Side-chain replacements in a minibinder against an Enterococcus mundtii DUF5776 domain

The starting design is a 72-residue minibinder that sits against a DUF5776 domain-containing protein from Enterococcus mundtii, using its first two helices and the loop between them. The effects described here, structures and outcomes alike, come from a predictive model rather than measurement, and real binding may differ.

Target sequence: AKGYLTANKVYVQQVAANIANYYTSNPGKVILKHNDYYYKDLSFTQRGEAVSKGTVAEIKGIEFTNEGVPRLKTAKGYLTANKAFVGKI

Starting binder sequence: NLEEDKKEMLKEIKDLLVAAPEPHEFEVVVEENYELFKKYPELEKELIDLLKSEGLNKIRRRFERVLNRIKQ

Predicted starting complex, target first:
């Protein structure tokens, strides 16, 4: 039990460090900093509509992959939550 | 001037490749710039040289692998 709790804490710390570059709560509205795609799934295996740099998107919510990676839910699918690619406005 | 604009552009591409830890984000960056590299092949080499000069060899190898896949 103690070994499992220690390993779980290390995993959570690693995810938190990786997530520092991502929005982890609904930013409300974002602008695309780079050309990208909407995706049909959380794992980003099925591309949807292309979206251009400068596009403003309304964010309906935030969902997480099984690995804990945040994704931004929109009317057109999922957008990256990576702050290098989207910016809260 | 043109040389400074080119250097800034290459730096911006490099910074995005570093900031894109997930494969699909990395691929989007490479795909976006593929048309540029087709038109100006010297920029591809200069980007590779920039990555080498900054010690970013893991990123360089990823970039080359993704770019070669896209060219097919």
């Amino acid at each position: 039990a103690k070994g499992y709790l220690t390993a779980n804490k290390v995993y959570v710390q690693q995810v938190a460090a990786n997530i520092a570059n991502y929005y982890t709560s609904n930013p409300g509205k974002v602008i695309l900093k780079h050309n990208d795609y909407y995706y049909k799934d959380l794992s980003f295996t099925q591309r949807g509509e292309a979206v251009s740099k400068g596009t403003v998107a309304e964010i309906k919510g935030i969902e997480f992959t099984n690995e804990g990676v945040p994704r931004l839910k929109t009317a057109k699918g999922y957008l990256t939550a990576n702050k290098a690619f989207v910016g809260k406005i | 001037n043109l040389e400074e604009d080119k250097k800034e552009m290459l730096k911006e591409i490099k910074d995005l490749l570093v900031a894109a830890p997930e494969p699909h984000e990395f691929e989007v960056v490479v795909e976006e710039n593929y048309e540029l590299f087709k038109k100006y092949p010297e920029l591809e080499k200069e980007l590779i040289d920039l990555l080498k000069s900054e010690g970013l060899n893991k990123i360089r190898r990823r970039f080359e692998r993704v770019l070669n896949r896209i060219k097919q």

The binder's first helix rests L16 on target H34, and its loop sets E22 against target Y22 and R71. Its second helix runs past target F44, F85 and Y37 toward R47, H34 and N35. Each step below is compared with the parent, meaning the best design up to that point.

The first step is A19L, in the binder's first helix, where alanine makes a backbone hydrogen bond to target N82. The variant is predicted to bind worse. Leucine keeps that bond and packs on target A84, but binder E32 loses its hold on target H34. The added contact may not make up for that shift.

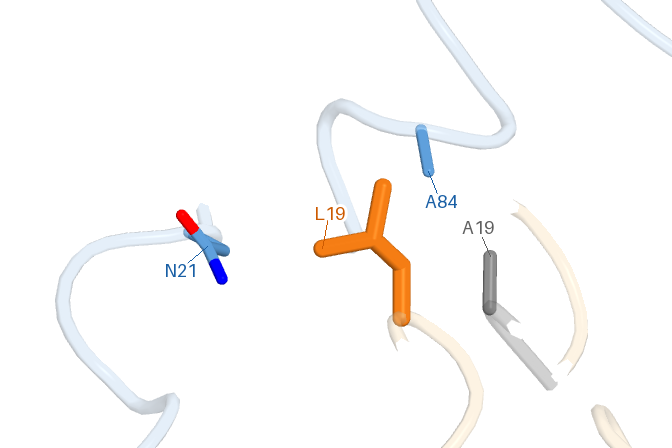
A19L near target N21 and A84, with the old side chain in gray, the new one in orange and target residues in blue. Here and below, any dashes link polar atoms that lie close in one sampled model; the text goes by what most predictions agree on, which may be fewer bonds.

E25M replaces a second-helix glutamate that hydrogen bonds to target T80 and N82 and packs on N82 and F85. It scores below the parent. Methionine lies against target D36, T80 and F85 without forming hydrogen bonds, which suggests that this partly polar site needs more than packing.

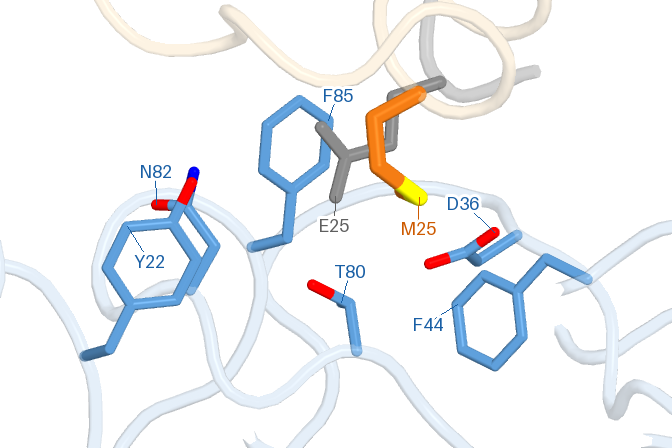
E25M among target D36, T80, N82 and F85.

Further along that helix, E31Q alters a residue that forms a salt bridge with target R47. The replacement is predicted to destabilize the complex. Glutamine is similar in size but neutral and only grazes R47, so the missing charge is the likely cause.

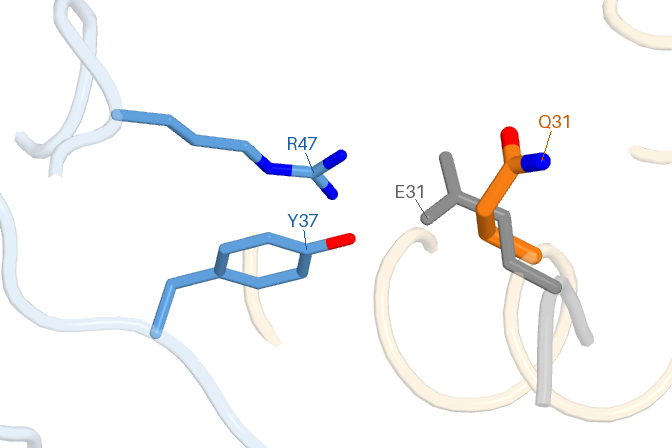
E31Q beside target Y37 and R47.

N33A changes a second-helix asparagine that has no lasting contact with the target. This design outperforms the parent in silico by a wide margin and takes its place. Alanine makes no steady contact either, so the interface does not explain the gain. Alanine favors helices more than asparagine does, and it may steady the helix that carries much of the binding face.

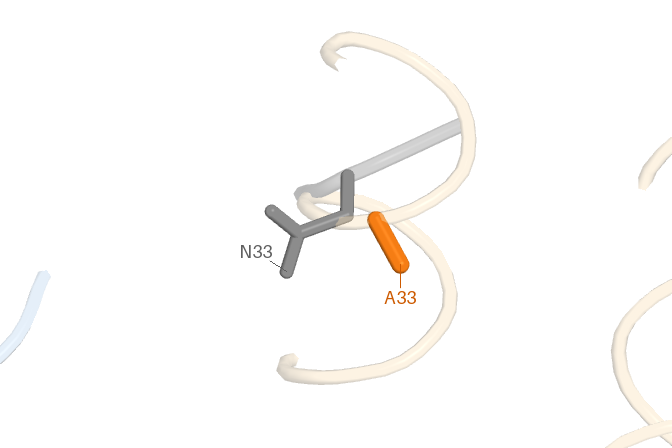
N33A with the old binder laid onto the new pose and no target residue near enough to draw.

A19H returns to the alanine whose backbone bonds to target N82. The result is about level with the parent, which is kept. Histidine preserves the bond and reaches target A84, while binder E22 and E32 lose hydrogen bonds to target Y22 and N35, respectively. As with leucine, touching A84 seems to bring no net benefit.

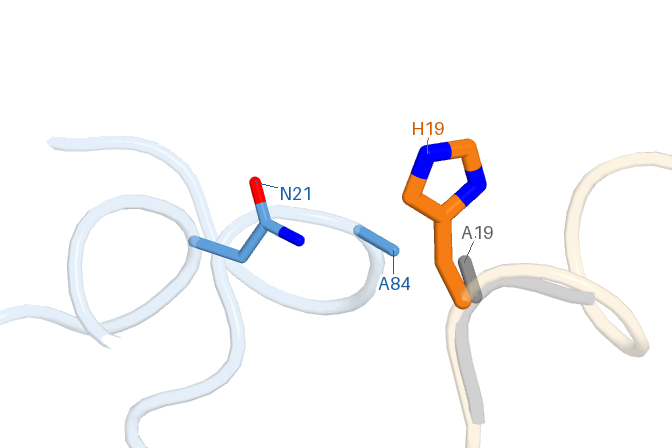
A19H near target N21 and A84.

E32Q neutralizes a second-helix glutamate that hydrogen bonds to target H34 and N35 and packs on H34. Predicted binding is essentially unchanged, and the parent stays. Glutamine bonds to the backbone of target N35 instead, apparently an adequate substitute in this design.

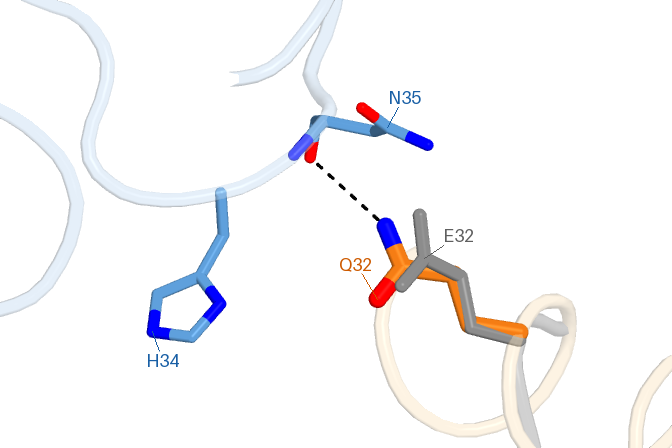
E32Q beside target H34 and N35.

In the binder's loop, E22L removes a glutamate that salt-bridges to target R71, hydrogen bonds to Y22 and packs on V15. It is predicted to bind much worse. Leucine packs on target Q14, V15, Y22 and V69, and contacts shift elsewhere, with binder V28 leaving target Y37. Nonpolar packing probably cannot replace the pairing with R71.

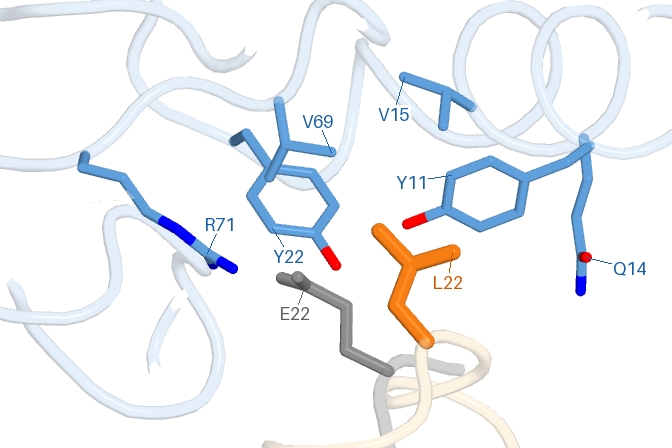
E22L among target Q14, V15, Y22, V69 and R71.

E25R puts arginine in place of the glutamate bonded to target T80 and N82. It is predicted to stabilize the complex, and the parent now carries E25R+N33A. Arginine forms a salt bridge with target D36, hydrogen bonds to Y39 and packs on T80 and F85. Unlike methionine, it combines packing with polar bonds, which plausibly outweighs the contacts that binder E22, V28 and E32 give up.

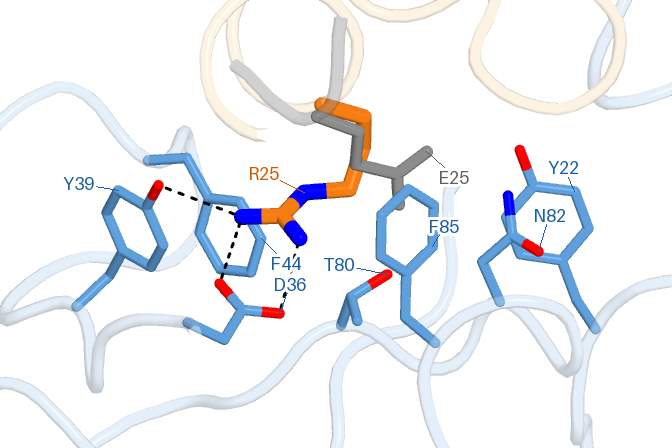
E25R among target D36, Y39, T80 and F85.

P21D replaces a loop proline that packs on target Q14. The variant scores above the parent and is carried forward. Aspartate nestles against target N18 and Y22 and hydrogen bonds to both and to N82, while binder E22 regains its bond to target Y22. Packing on target Y11 and between binder A20 and target F85 is lost, but the new polar network appears to be worth more.

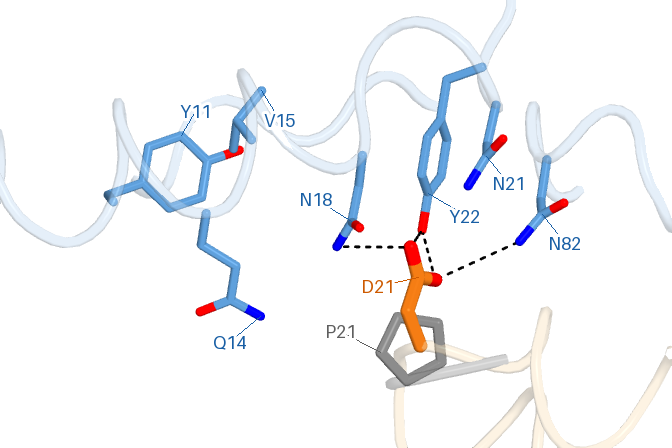
P21D with target Q14, N18, Y22 and N82.

E22R reverses the charge of the residue paired with target R71 and Y22. It falls far below the parent in silico. The prediction no longer settles on a reliable placement for the binder, so no new contacts can be assigned. Repulsion from target R71 is a likely contributor.

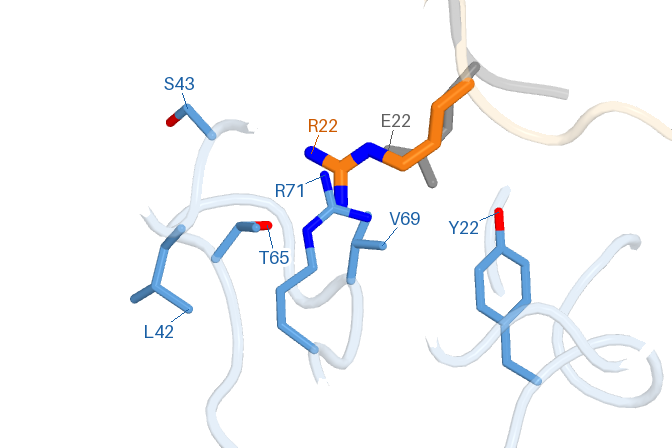
E22R laid onto the earlier design's pose, near target Y22, V69 and R71.

D21T exchanges the aspartate bonded to target N18, Y22 and N82 for threonine. It underperforms in silico. Threonine merely brushes target N18 and Y22, although binder A20 packs on target F85 again. A single hydroxyl on a branched side chain seems unable to reproduce the carboxylate's bonds.

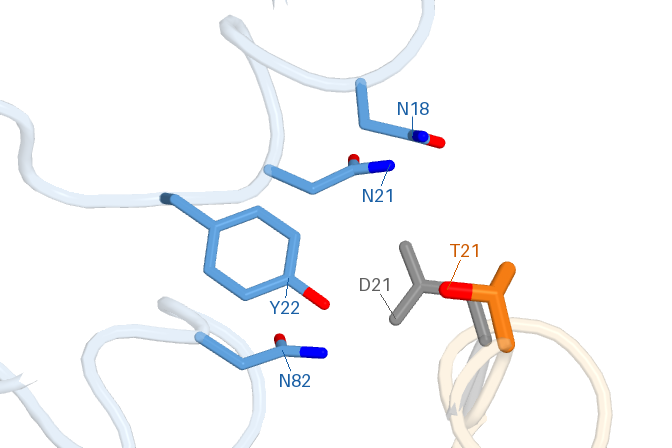
D21T near target N18, Y22 and N82.

E32Q is tried again, now in a parent where the glutamate bonds to and packs on target H34 alone. This time it is predicted to bind worse. Glutamine keeps both interactions, and binder V28 and E31 gain contacts with target D36 and Y37, respectively. The contacts do not explain the drop, but the effect of this replacement evidently depends on the surrounding design.

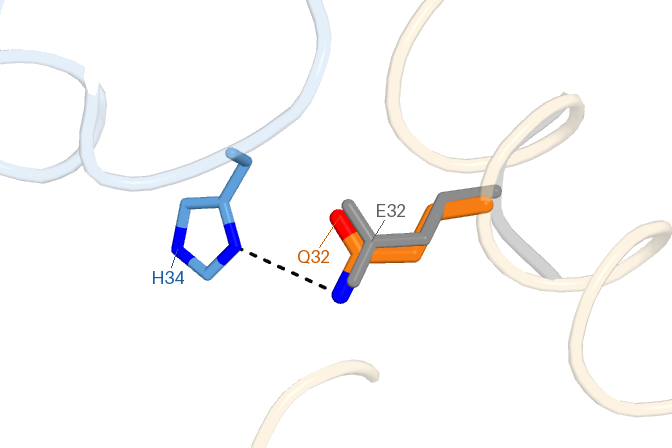
E32Q beside target H34.

E22K places lysine where glutamate engages target R71 and Y22. It is predicted to destabilize the complex severely. As with arginine, the binder's position becomes uncertain. Together with leucine, these results point to a need for negative charge opposite target R71.

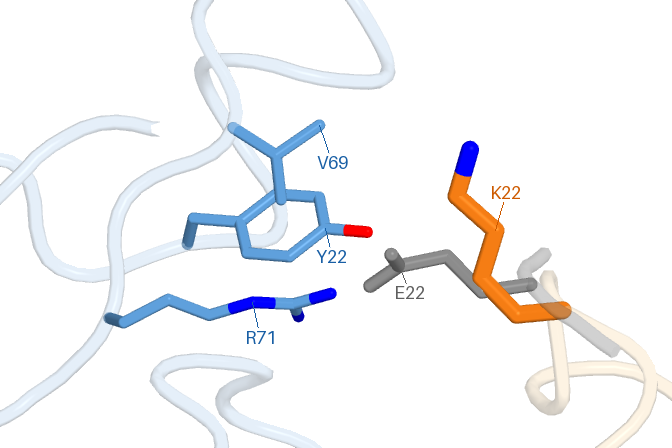
E22K near target Y22, V69 and R71.

V28Y enlarges a second-helix valine that is in only light contact with target N35, D36, Y39, R47 and F85. The design scores far below the parent. Tyrosine bonds to the backbone of target N35 and D36 and packs on them and on Y37. However, binder D21, R25 and E32 lose hydrogen bonds to target N82, Y39 and H34, respectively, suggesting that the ring pushes the binder out of register.

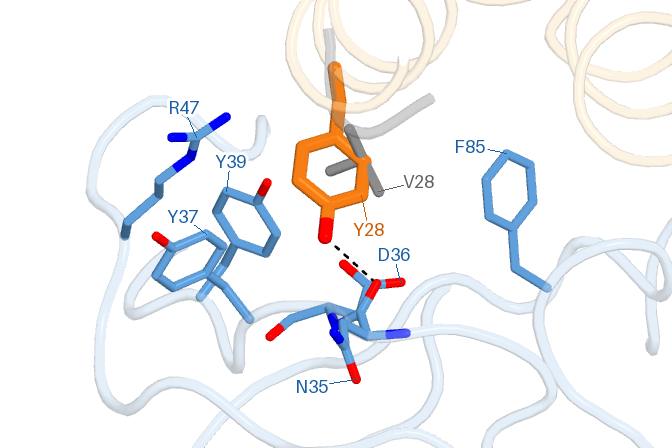
V28Y among target N35, D36, Y37 and Y39.

E31K swaps the glutamate salt-bridged to target R47 for lysine. Predicted binding is much worse. Lysine brings a positive charge close to R47. The order fits simple electrostatics, since neutral glutamine gives up an attraction and lysine probably adds repulsion as well.

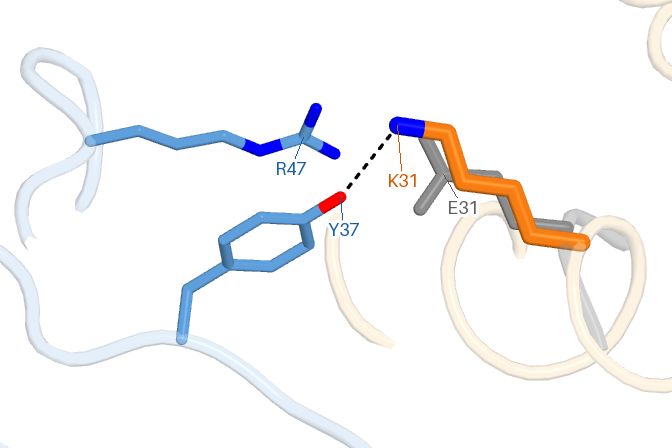
E31K beside target Y37 and R47.

R25N shortens the residue that pairs with target D36, bonds to Y39 and packs on T80 and F85. It scores about the same as the parent, so arginine is retained. Asparagine hydrogen bonds to target T80 and packs on F85, while the binder's loop trades hydrogen bonds for packing on target Y11, Q14 and V15. The D36 salt bridge thus looks optional, provided the side chain makes some polar bond here.

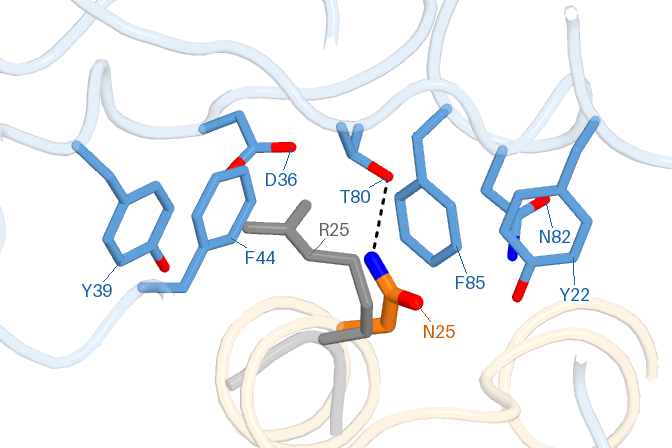
R25N among target D36, Y39, T80 and F85.

H24L replaces a second-helix histidine that packs on target F44 and hydrogen bonds to R71. It underperforms heavily in silico. Leucine packs on target F44 and T45 but cannot bond to R71, and binder D21 loses its bond to target N82. Despite new contacts from binder E12 and R25, the site seems to need histidine's polar ring.

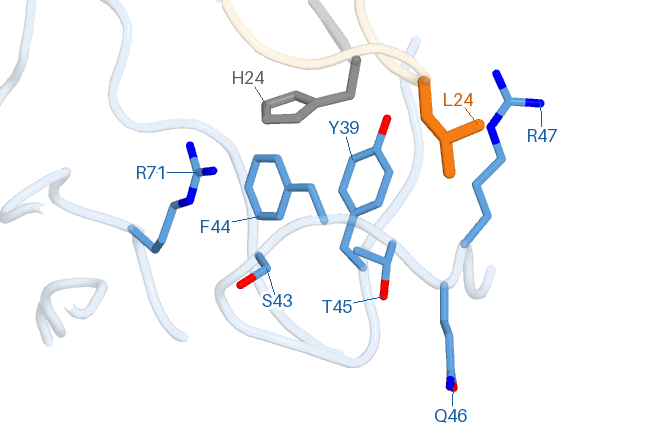
H24L near target F44, T45 and R71.

The best design overall is P21D+E25R+N33A. It is predicted to bind much better than the starting design, and its interface is modelled with confidence.

Final binder sequence: NLEEDKKEMLKEIKDLLVAADEPHRFEVVVEEAYELFKKYPELEKELIDLLKSEGLNKIRRRFERVLNRIKQ

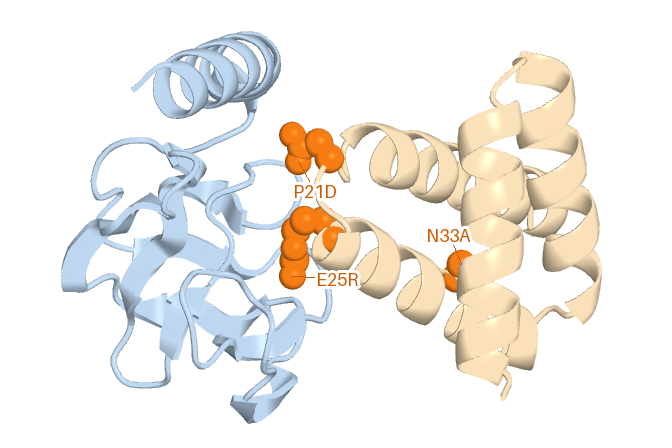
The final complex, with the target in pale blue, the binder in pale orange and the side chains changed by P21D+E25R+N33A as orange spheres.

For this target, the predictions favor a binder with well-matched charges and hydrogen bonds. They call for glutamate at binder positions 22 and 31, facing target R71 and R47, aspartate at 21 for target N18, Y22 and N82, and histidine at 24 for target F44 and R71. Position 25 suits a polar side chain that also packs on target F85, with arginine and asparagine doing about equally well. Glutamate is the safer choice at 32, beside target H34, and alanine is strongly preferred to asparagine at 33, even without a steady contact. Binder L16 and V29 supply nonpolar packing around target F85, though neither is varied here.

The predictions argue most strongly against positive charge at binder positions 22 and 31, leucine at 22 or 24, and a bulky ring at 28. Methionine at 25 and threonine at 21 are also disfavored, and enlarging 19 offers no gain. Extra packing is not expected to help when it costs the polar bonds that hold the binder in place.